Mutating a minibinder against a bacterial transposase

The target was a bacterial IS111A/IS1328/IS1533 transposase, modelled with this sequence: MASFLGIDVSSLSLDAAVRPQGIKMHLSNDPTGFEALLESLRKLSIKRVLLEATGGYERDVMRFLQDAGYKVIRVNPRRARSFADSLGIKAKTDAIDAEVLAHYAEVIPDQPSLRISPERALLRELLQQRDRLVQQRDDDLRRLKQVQSTAVANYLNANLKHFKAQIKLVEREIEQQTAMLNDERVTQLIKVKGIGMVTAGKLVALLPELGRVESREIASLVGVAPFNHDSGKFMGKRSISGGRFAVRRSLYMACLVAMRYNPALKARYQSLRERGKLPKVAIVACMRTFIVRLNAMLRTGTSWLDLVLPQPESTT

The starting binder was: MSEAMKQVLANIDRTLGFMDRAAIEMEQGPGGDRMRELQREMARLERKLDALDEEYDETYHRE

Predicted complex (target, then binder):
């Protein structure tokens, strides 16, 4: 009989619920609690474990359970709340209890459980910090264009100098940590013009499926599904969820650079432009080709330059 | 790569970042005047990039 585990994680404790049995546990959020949890699960056939992202308090128990062989799914709080709402559970607070998470574990479709090593978790944090600094720099650049006071401009320029220096330091650390992964995908990715070490690190840390899934699946995960012309379709896919914005943005920029150095990508872009497609439509089509080719390169070990680009059957 | 092209690419990157934030705002609330403005700026930058590519191709032919 399949059982489903939901875990409500806090800084000091775990509340666990097992469905359909109705088992509940309150445990410490430390190795003692983890071992007690594992012992309680020994006689159960746990099909899935589901927990909510809690700002990092969930990392240790998730790693412990994954190392023990369990399929652990981490969901964002917004999706967990939407599920609770669909059951008619009214919010008394923003918190979702373990019984709701166990129910969600039962009904959620099977997903691959990707283990996140400490090295990759650190790289994700560094990438998040870099993105934060870039946003702060860009915001102050915008404010500098609007300011009339020399004194205020001086404060903004001092901030910009600080943010630029911090970005350089974080990028150096990202490059070092990416290299230290010894991930063979990184070696192949940086051979592609338009992909430097920071972008390669972002891809392997934020899109771990790259090189490990089918081409249609990878294109869907990045949200480069077909776009319609401006006058055209309005019923297509709508959103790029969560942290995948950063991956999509980086791929967009990498593709723009790669088109200057890859004749096949350049020819595809130009062909679409000559057929009257808007630049944004042509670029998205090239992004789809780009990510699909990167995926194939990594899956097969084939060199970027040796790959034949997929034939466009459904060009936009 | 020319300095003009590097500047256009940097402006595109910055505009994409603003568009990502504007998209979140649209999902959470009222109107997308900022998104429409950013889309116009992206179209302008994309056309400028195309023009710079044409200048490069013409120069390359003089080898």
């Amino acid at each position: 009989m399949a059982s489903f585990l939901g875990i409500d994680v806090s800084s000091l404790s775990l509340d666990a619920a097992v469905r359909p049995q109705g088992i509940k546990m309150h445990l410490s959020n430390d190795p003692t609690g983890f071992e007690a949890l594992l012992e309680s699960l020994r006689k159960l056939s746990i099909k899935r474990v589901l927990l909510e992202a809690t700002g990092g308090y969930e990392r240790d128990v998730m790693r412990f359970l994954q190392d023990a062989g369990y399929k652990v799914i981490r969901v964002n709080p917004r999706r967990a709340r939407s599920f609770a709402d669909s059951l008619g559970i009214k919010a008394k607070t923003d918190a979702i209890d373990a019984e709701v998470l166990a129910h969600y574990a039962e009904v959620i479709p099977d997903q691959p459980s990707l283990r996140i090593s400490p090295e990759r978790a650190l790289l994700r944090e560094l990438l998040q910090q870099r993105d934060r600094l870039v946003q702060q720099r860009d915001d102050d650049l915008r404010r500098l264009k609007q300011v009339q006071s020399t004194a205020v401009a001086n404060y903004l320029n001092a901030n910009l100098k600080h943010f630029k220096a911090q970005i350089k330091l974080v990028e150096r650390e990202i490059e070092q940590q990416t290299a230290m992964l010894n991930d063979e995908r990184v070696t192949q990715l940086i051979k592609v013009k338009g992909i430097g070490m920071v972008t390669a690190g972002k891809l392997v840390a934020l899109l771990p499926e790259l090189g490990r899934v089918e081409s249609r699946e990878i294109a869907s995960l990045v949200g480069v599904a077909p776009f319609n012309h401006d006058s055209g379709k309005f019923m297509g896919k709508r959103s790029i969820s969560g942290g995948r914005f950063a991956v999509r943005r980086s791929l967009y920029m990498a593709c723009l650079v790669a088109m200057r150095y890859n004749p096949a990508l350049k020819a595809r872009y130009q062909s679409l432009r000559e057929r009257g497609k808007l630049p944004k439509v042509a670029i998205v089509a090239c992004m789809r080709t780009f990510i699909v080719r990167l995926n194939a390169m990594l899956r097969t070990g084939t060199s970027w330059l040796d790959l034949v680009l997929p034939q466009p059957e459904s060009t936009t | 790569m020319s300095e003009a092209m590097k500047q256009v690419l940097a402006n595109i990157d910055r505009t994409l970042g603003f568009m990502d934030r504007a998209a979140i705002e649209m999902e959470q609330g009222p109107g997308g005047d900022r998104m429409r403005e950013l889309q116009r700026e992206m179209a302008r930058l994309e056309r400028k990039l195309d023009a710079l590519d044409e200048e490069y191709d013409e120069t390359y032919h003089r080898e």

Every structure here, and every gain, loss or lack of change, was computed rather than measured.

The first step introduced Ile12Leu and Gly17Leu into the binder's first helix, and the variant was predicted to bind worse than the start. The model could not place either design reliably on the target, so there were no contacts to explain the drop. The start remained the incumbent.

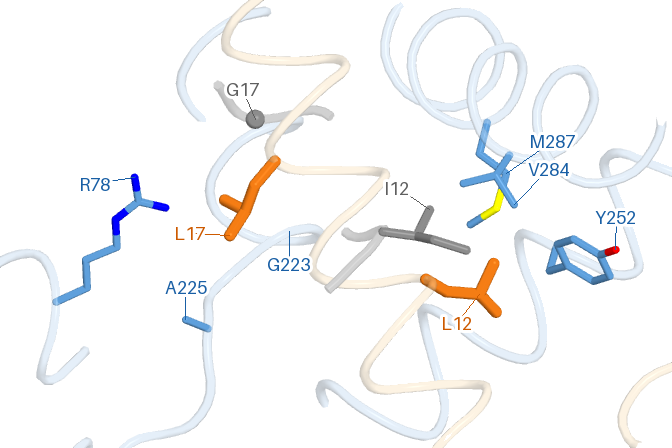
Ile12Leu and Gly17Leu near target Tyr252, Val284 and Met287, with old side chains in gray, new ones in orange and target residues in blue. Only one of the repeated predictions is pictured each time, with dashes for its possible hydrogen bonds; some don't hold up in repeat predictions, and the text doesn't count them.

Next came Asp13Ile, Phe18Trp and Asp20Leu in the first helix, with Glu46Tyr in the second. By the model, this design was less likely to bind. Trading three carboxylates for greasier side chains and enlarging a ring still gave no dependable binding mode.

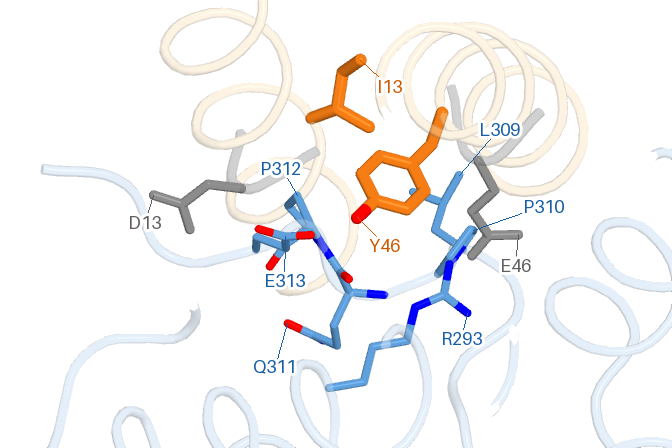
Glu46Tyr and Asp13Ile with target Arg293, Leu309 and Pro310.

Asp13Arg with Leu49Ala was also predicted to bind worse. One mutation reversed a charge on the first helix and the other trimmed a hydrophobic side chain on the second, but the placement stayed too uncertain to interpret.

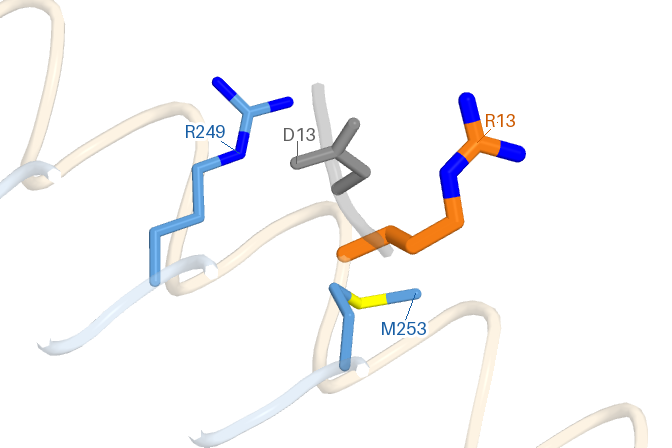
Asp13Arg beside target Arg249 and Met253.

The fourth step combined Leu9Met, Asp13Gln, Asp50Leu and Asp57Glu, which made binding less likely in the model. With two changes on each helix, the binder still had no settled position, and the start was kept.

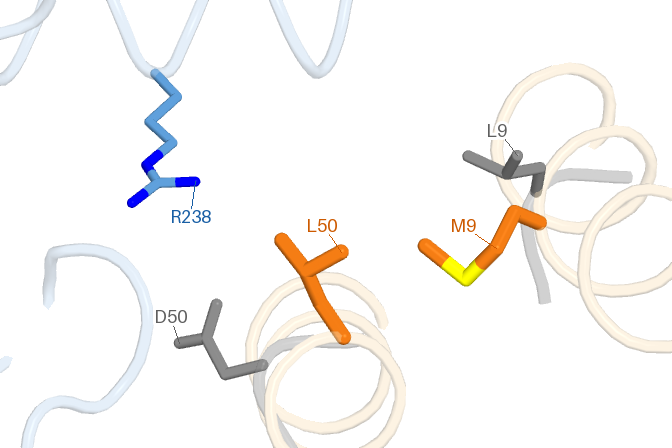
Asp50Leu and Leu9Met, shown with target Arg238.

Glu27Arg and Tyr56Phe followed, and the design was predicted to bind far better. A well-defined complex now appeared. Arg27, late in the first helix, lay against target Phe245, while Phe56, on the second, nestled among target Leu256, Met259 and Ile283. Removing the tyrosine hydroxyl plausibly spared the cost of burying a polar group in that nonpolar patch, though the two mutations were not tested separately. Both were carried into the new incumbent.

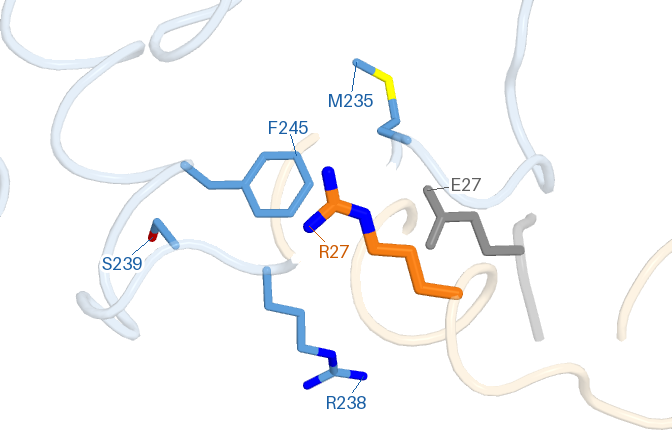
Glu27Arg with target Met235, Arg238 and Phe245.

With Asp13Glu and Arg27Met, the binder was far less likely to bind, by the model. Asp13 had formed a salt bridge and a backbone hydrogen bond with target Arg249, and had touched target Met253. In the variant the binder shifted, and neither Glu13 nor Met27 held a lasting contact. Glutamate's extra methylene may have upset the salt bridge geometry, but either mutation could have contributed.

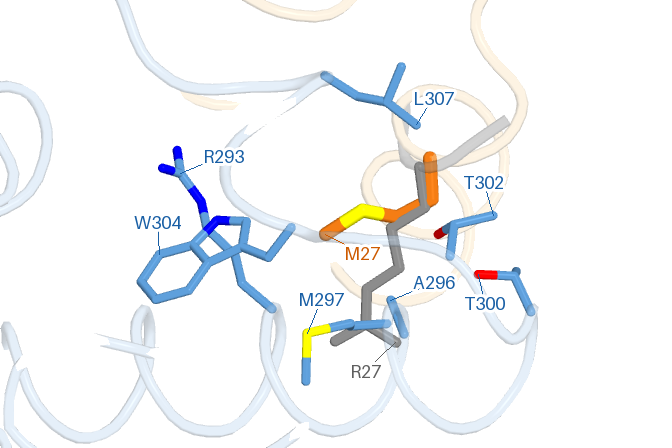
Arg27Met with target Arg293, Met297 and Trp304, the old binder overlaid on the new pose.

The seventh step made Asp13Arg, Asp20Pro, Leu49Phe and Asp53Pro, and predicted binding was far worse. No reliable complex remained. In the incumbent, Asp20 had rested on target Phe245, Leu49 had met target Phe227, and Asp53 had hydrogen-bonded to target Tyr252. A proline in each helix probably disturbed the backbone, and Arg13 would have set a positive charge against target Arg249.

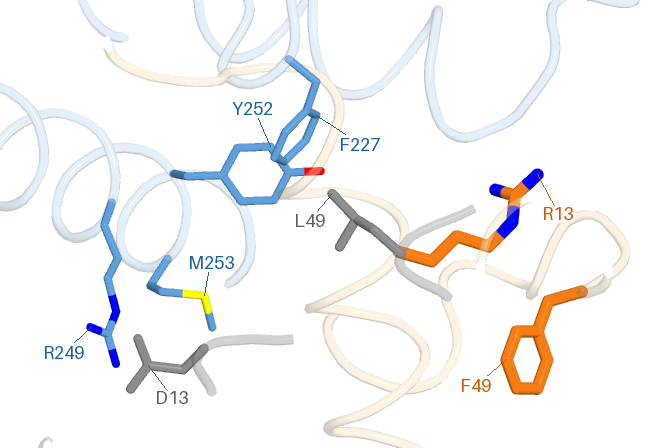
Leu49Phe and Asp13Arg with target Phe227, Arg249, Tyr252 and Met253.

Pairing Arg27Met with Tyr60Leu left the design much less likely to bind in the model, which could no longer position it with confidence. Tyr60, near the end of the second helix, had hydrogen-bonded to the backbone of target Met259 and leaned on target Met259, Arg260 and Tyr269. Leucine offers neither the hydroxyl nor the broad ring, a reasonable explanation, although Arg27's contact with target Phe245 was also at stake.

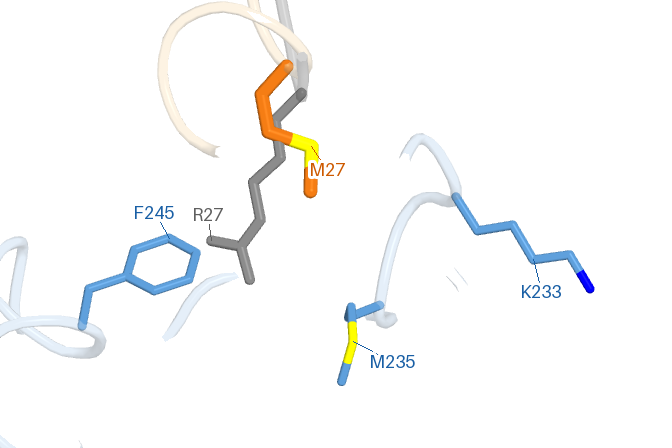
Arg27Met near target Lys233, Met235 and Phe245.

Asp20Glu and Phe56Leu together were predicted to bind far worse. Both look conservative, yet the defined binding mode disappeared. Leucine may have been too small to fill the patch at target Leu256, Met259 and Ile283, or the longer acid may have fitted poorly beside target Phe245.

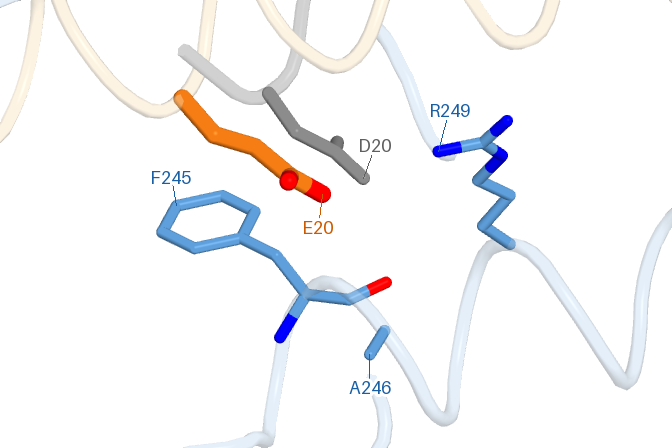
Asp20Glu beside target Phe245, Ala246 and Arg249.

The tenth step tried Leu9Phe with the reversion Phe56Tyr, and the model made it less likely to bind. The binder docked differently. Leu9 had sat on target Met253 and Leu256, whereas Phe9 lay against target Ser215, Arg216, Ala219 and Pro226. Tyr56 left the nonpolar patch for target Phe227, Asn228 and His229, hydrogen-bonding to the histidine's backbone. Extra bulk at 9 or extra polarity at 56 may have disfavored the earlier arrangement.

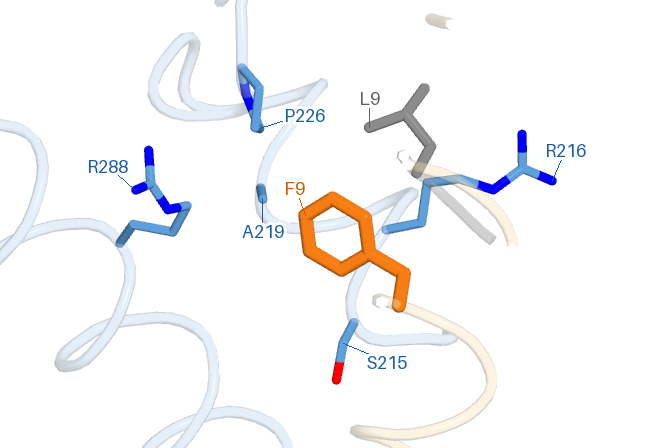
Leu9Phe with target Ser215, Arg216, Ala219 and Pro226.

Asp53Leu and Glu63Met gave a design that was predicted to bind better. Leu53, on the second helix, stayed against target Lys280 but gave up the hydrogen bond to target Tyr252 and the contact with target Ile283. At the binder's tail, Met63 replaced a salt bridge to target Arg260 with simple packing. Binder Ile12 and Asp50 also lost packing against target Tyr252 and Lys280, respectively, so the contacts do not readily explain the gain. Leucine's greater helix propensity and lower cost of burial may have helped. This became the incumbent.

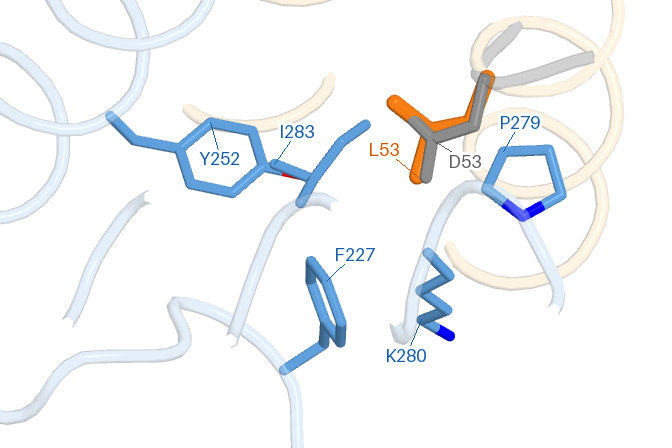
Asp53Leu among target Tyr252, Pro279, Lys280 and Ile283.

After Leu9Gly and Ala23Glu, both in the first helix, binding was far less likely by the model, and the placement became uncertain. Glycine removed the side chain that had covered target Met253 and Leu256, and probably loosened the helix. Glutamate put a bulkier, charged group where Ala23 had touched target Met235.

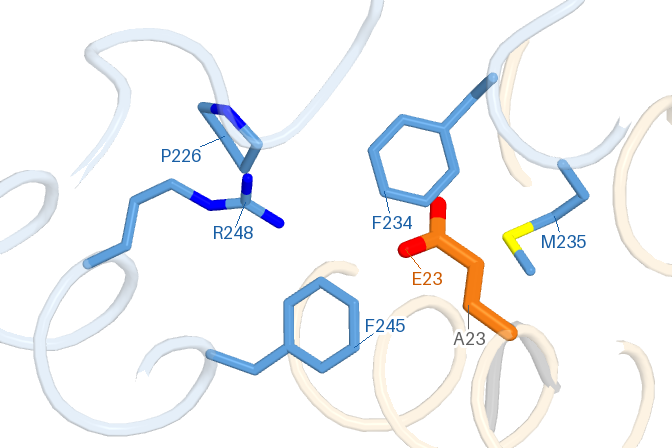
Ala23Glu with target Phe234, Met235 and Phe245.

The thirteenth step, Asp13Ile with Leu53Ile, was predicted to bind worse. Ile13 still touched target Met253 but could not form the salt bridge to target Arg249. Ile53 kept target Lys280 and added target Pro279, while binder Asp20 gained a salt bridge to target Arg248 and packing against target Arg249. These additions apparently did not offset the lost ion pair, the cost of β-branched residues in helices, or both.

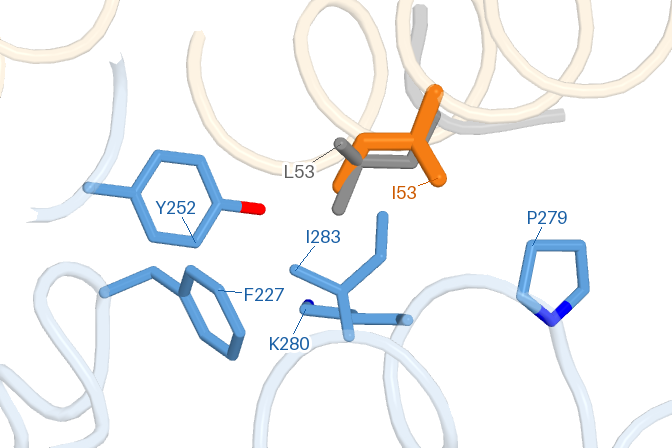
Leu53Ile with target Tyr252, Pro279 and Lys280.

Leu9Asp, Asp50Ala, Tyr60Lys and His61Phe were then applied together, and predicted binding fell sharply. No trustworthy complex emerged. Asp9 would have brought a charge to target Met253 and Leu256, Ala50 could not keep the salt bridge to target Lys280, and Lys60 lacked the ring that had lain against target Met259, Arg260 and Tyr269. Any of these could account for the loss. His61 had only grazed target Tyr269.

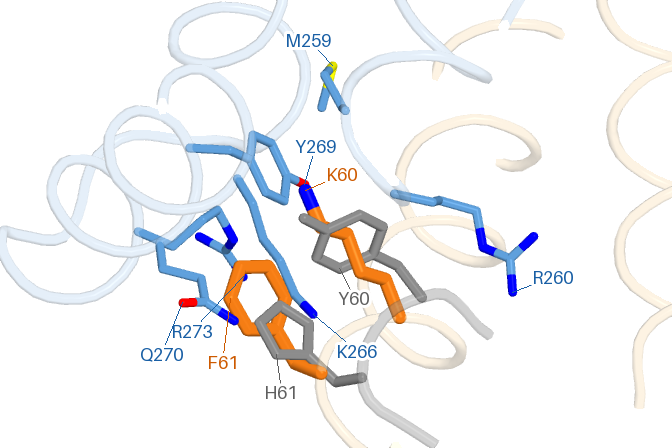
Tyr60Lys and His61Phe with target Met259, Arg260, Tyr269 and Arg273.

A design carrying Asp13Glu, Pro30Ala, Asp57Glu and Met63Glu was about as likely to bind as the incumbent, by the model. Glu13 lost the salt bridge to target Arg249. Glu57 kept its salt bridge to target Arg273 but lost the hydrogen bond to target Tyr269 and the nearby packing, and binder Glu54 and Phe56 shed contacts too. In possible compensation, Glu63 paired with target Arg260 again and Leu53 reached target Ile283. Loop position 30 had no persistent contact either way. The incumbent was retained.

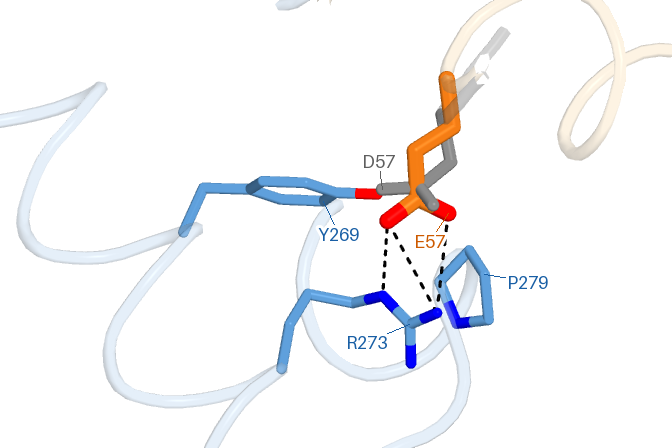
Asp57Glu with target Tyr269, Arg273 and Pro279.

The sixteenth step put Leu9Ile, Ile12Lys, Phe18Val and Arg21Met into the first helix. The result was predicted to bind far worse, with no dependable placement. Leu9 and Ile12 had shared target Met253 and Leu256, a surface unlikely to welcome lysine's charge. Valine would have shortened Phe18's reach to target Asp138 and Arg142, and methionine could not replace Arg21's salt bridge to target Asp139. Their individual costs could not be separated.

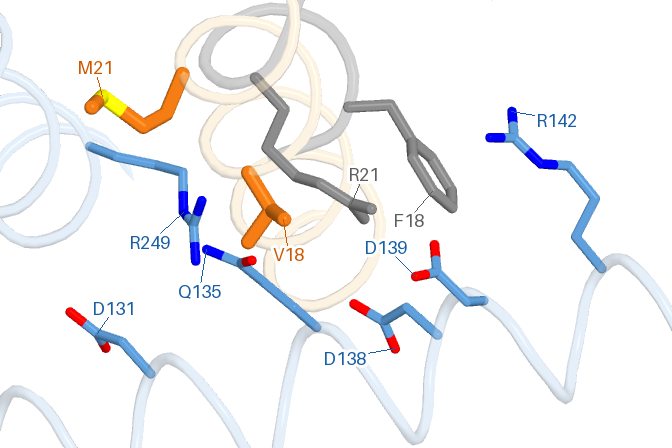
Arg21Met and Phe18Val with target Gln135, Asp138, Asp139 and Arg142.

Gly17Arg, Arg27Met, His61Phe and Met63Glu made the design more likely to bind, by the model. Where Gly17 had only brushed target Arg249, Arg17 lay along target Val134 and Arg249 and formed a salt bridge with target Asp138, despite the nearby positive charges of target Arg137 and Arg249. Arg27 had sat close to target Arg78 in the incumbent, and neutral Met27 rested on target Phe245, presumably relieving that repulsion. Phe61 turned a glancing contact into packing against target Tyr269, Gln270 and Arg273, while Glu63 made no stable contact. Binder Met19 also gained target Phe227, and binder Asp20 and Ala23 engaged target His229. Met27 and Phe61 had each appeared in much poorer combinations, so context seemed to matter, and no single mutation could take the credit. All four were kept.

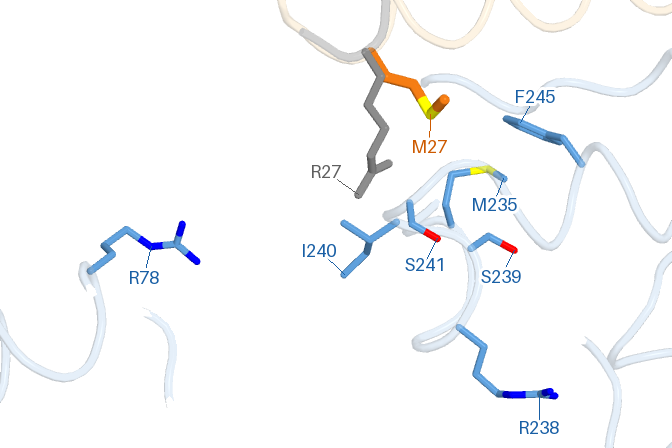
Arg27Met with target Arg78, Met235 and Phe245.

That design was the best overall and was predicted to bind far better than the start. It differed by Gly17Arg, Glu27Met, Asp53Leu, Tyr56Phe and His61Phe: MSEAMKQVLANIDRTLRFMDRAAIEMMQGPGGDRMRELQREMARLERKLDALLEEFDETYFRE

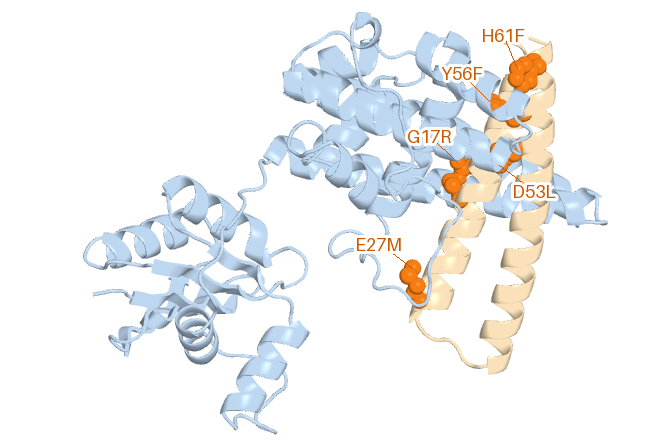
The final complex, with the target in pale blue, the binder in pale orange and side chains that differ from the start as orange spheres.

The predictions favored two helices presenting nonpolar side chains flanked by complementary charges. On the binder's first helix, that meant aliphatic Leu9 and Ile12 over target Met253 and Leu256, Leu16 against target Pro226 and Tyr252, and Ile24 and Met27 on target Phe245. Short acids at 13 and 20 paired with target Arg249, although glutamate at 13 was tolerated in one combination. Arginines at 14, 17 and 21 met target Asp138 and Asp139, with binder Phe18 alongside.

On the second helix, the model favored leucines at 49 and 53 against target Phe227 and Lys280, acids at 50 and 57 for target Lys280 and Arg273, and an aromatic cluster: Phe56 in the target's Leu256, Met259 and Ile283 patch, Tyr60 bonding to the backbone of target Met259, and Phe61 against target Tyr269. The changes to avoid, all inferred from combined mutations, were prolines within the helices, charge at 9 or 12, glycine or a large ring at 9, tyrosine or leucine at 56, and loss of the tyrosine at 60.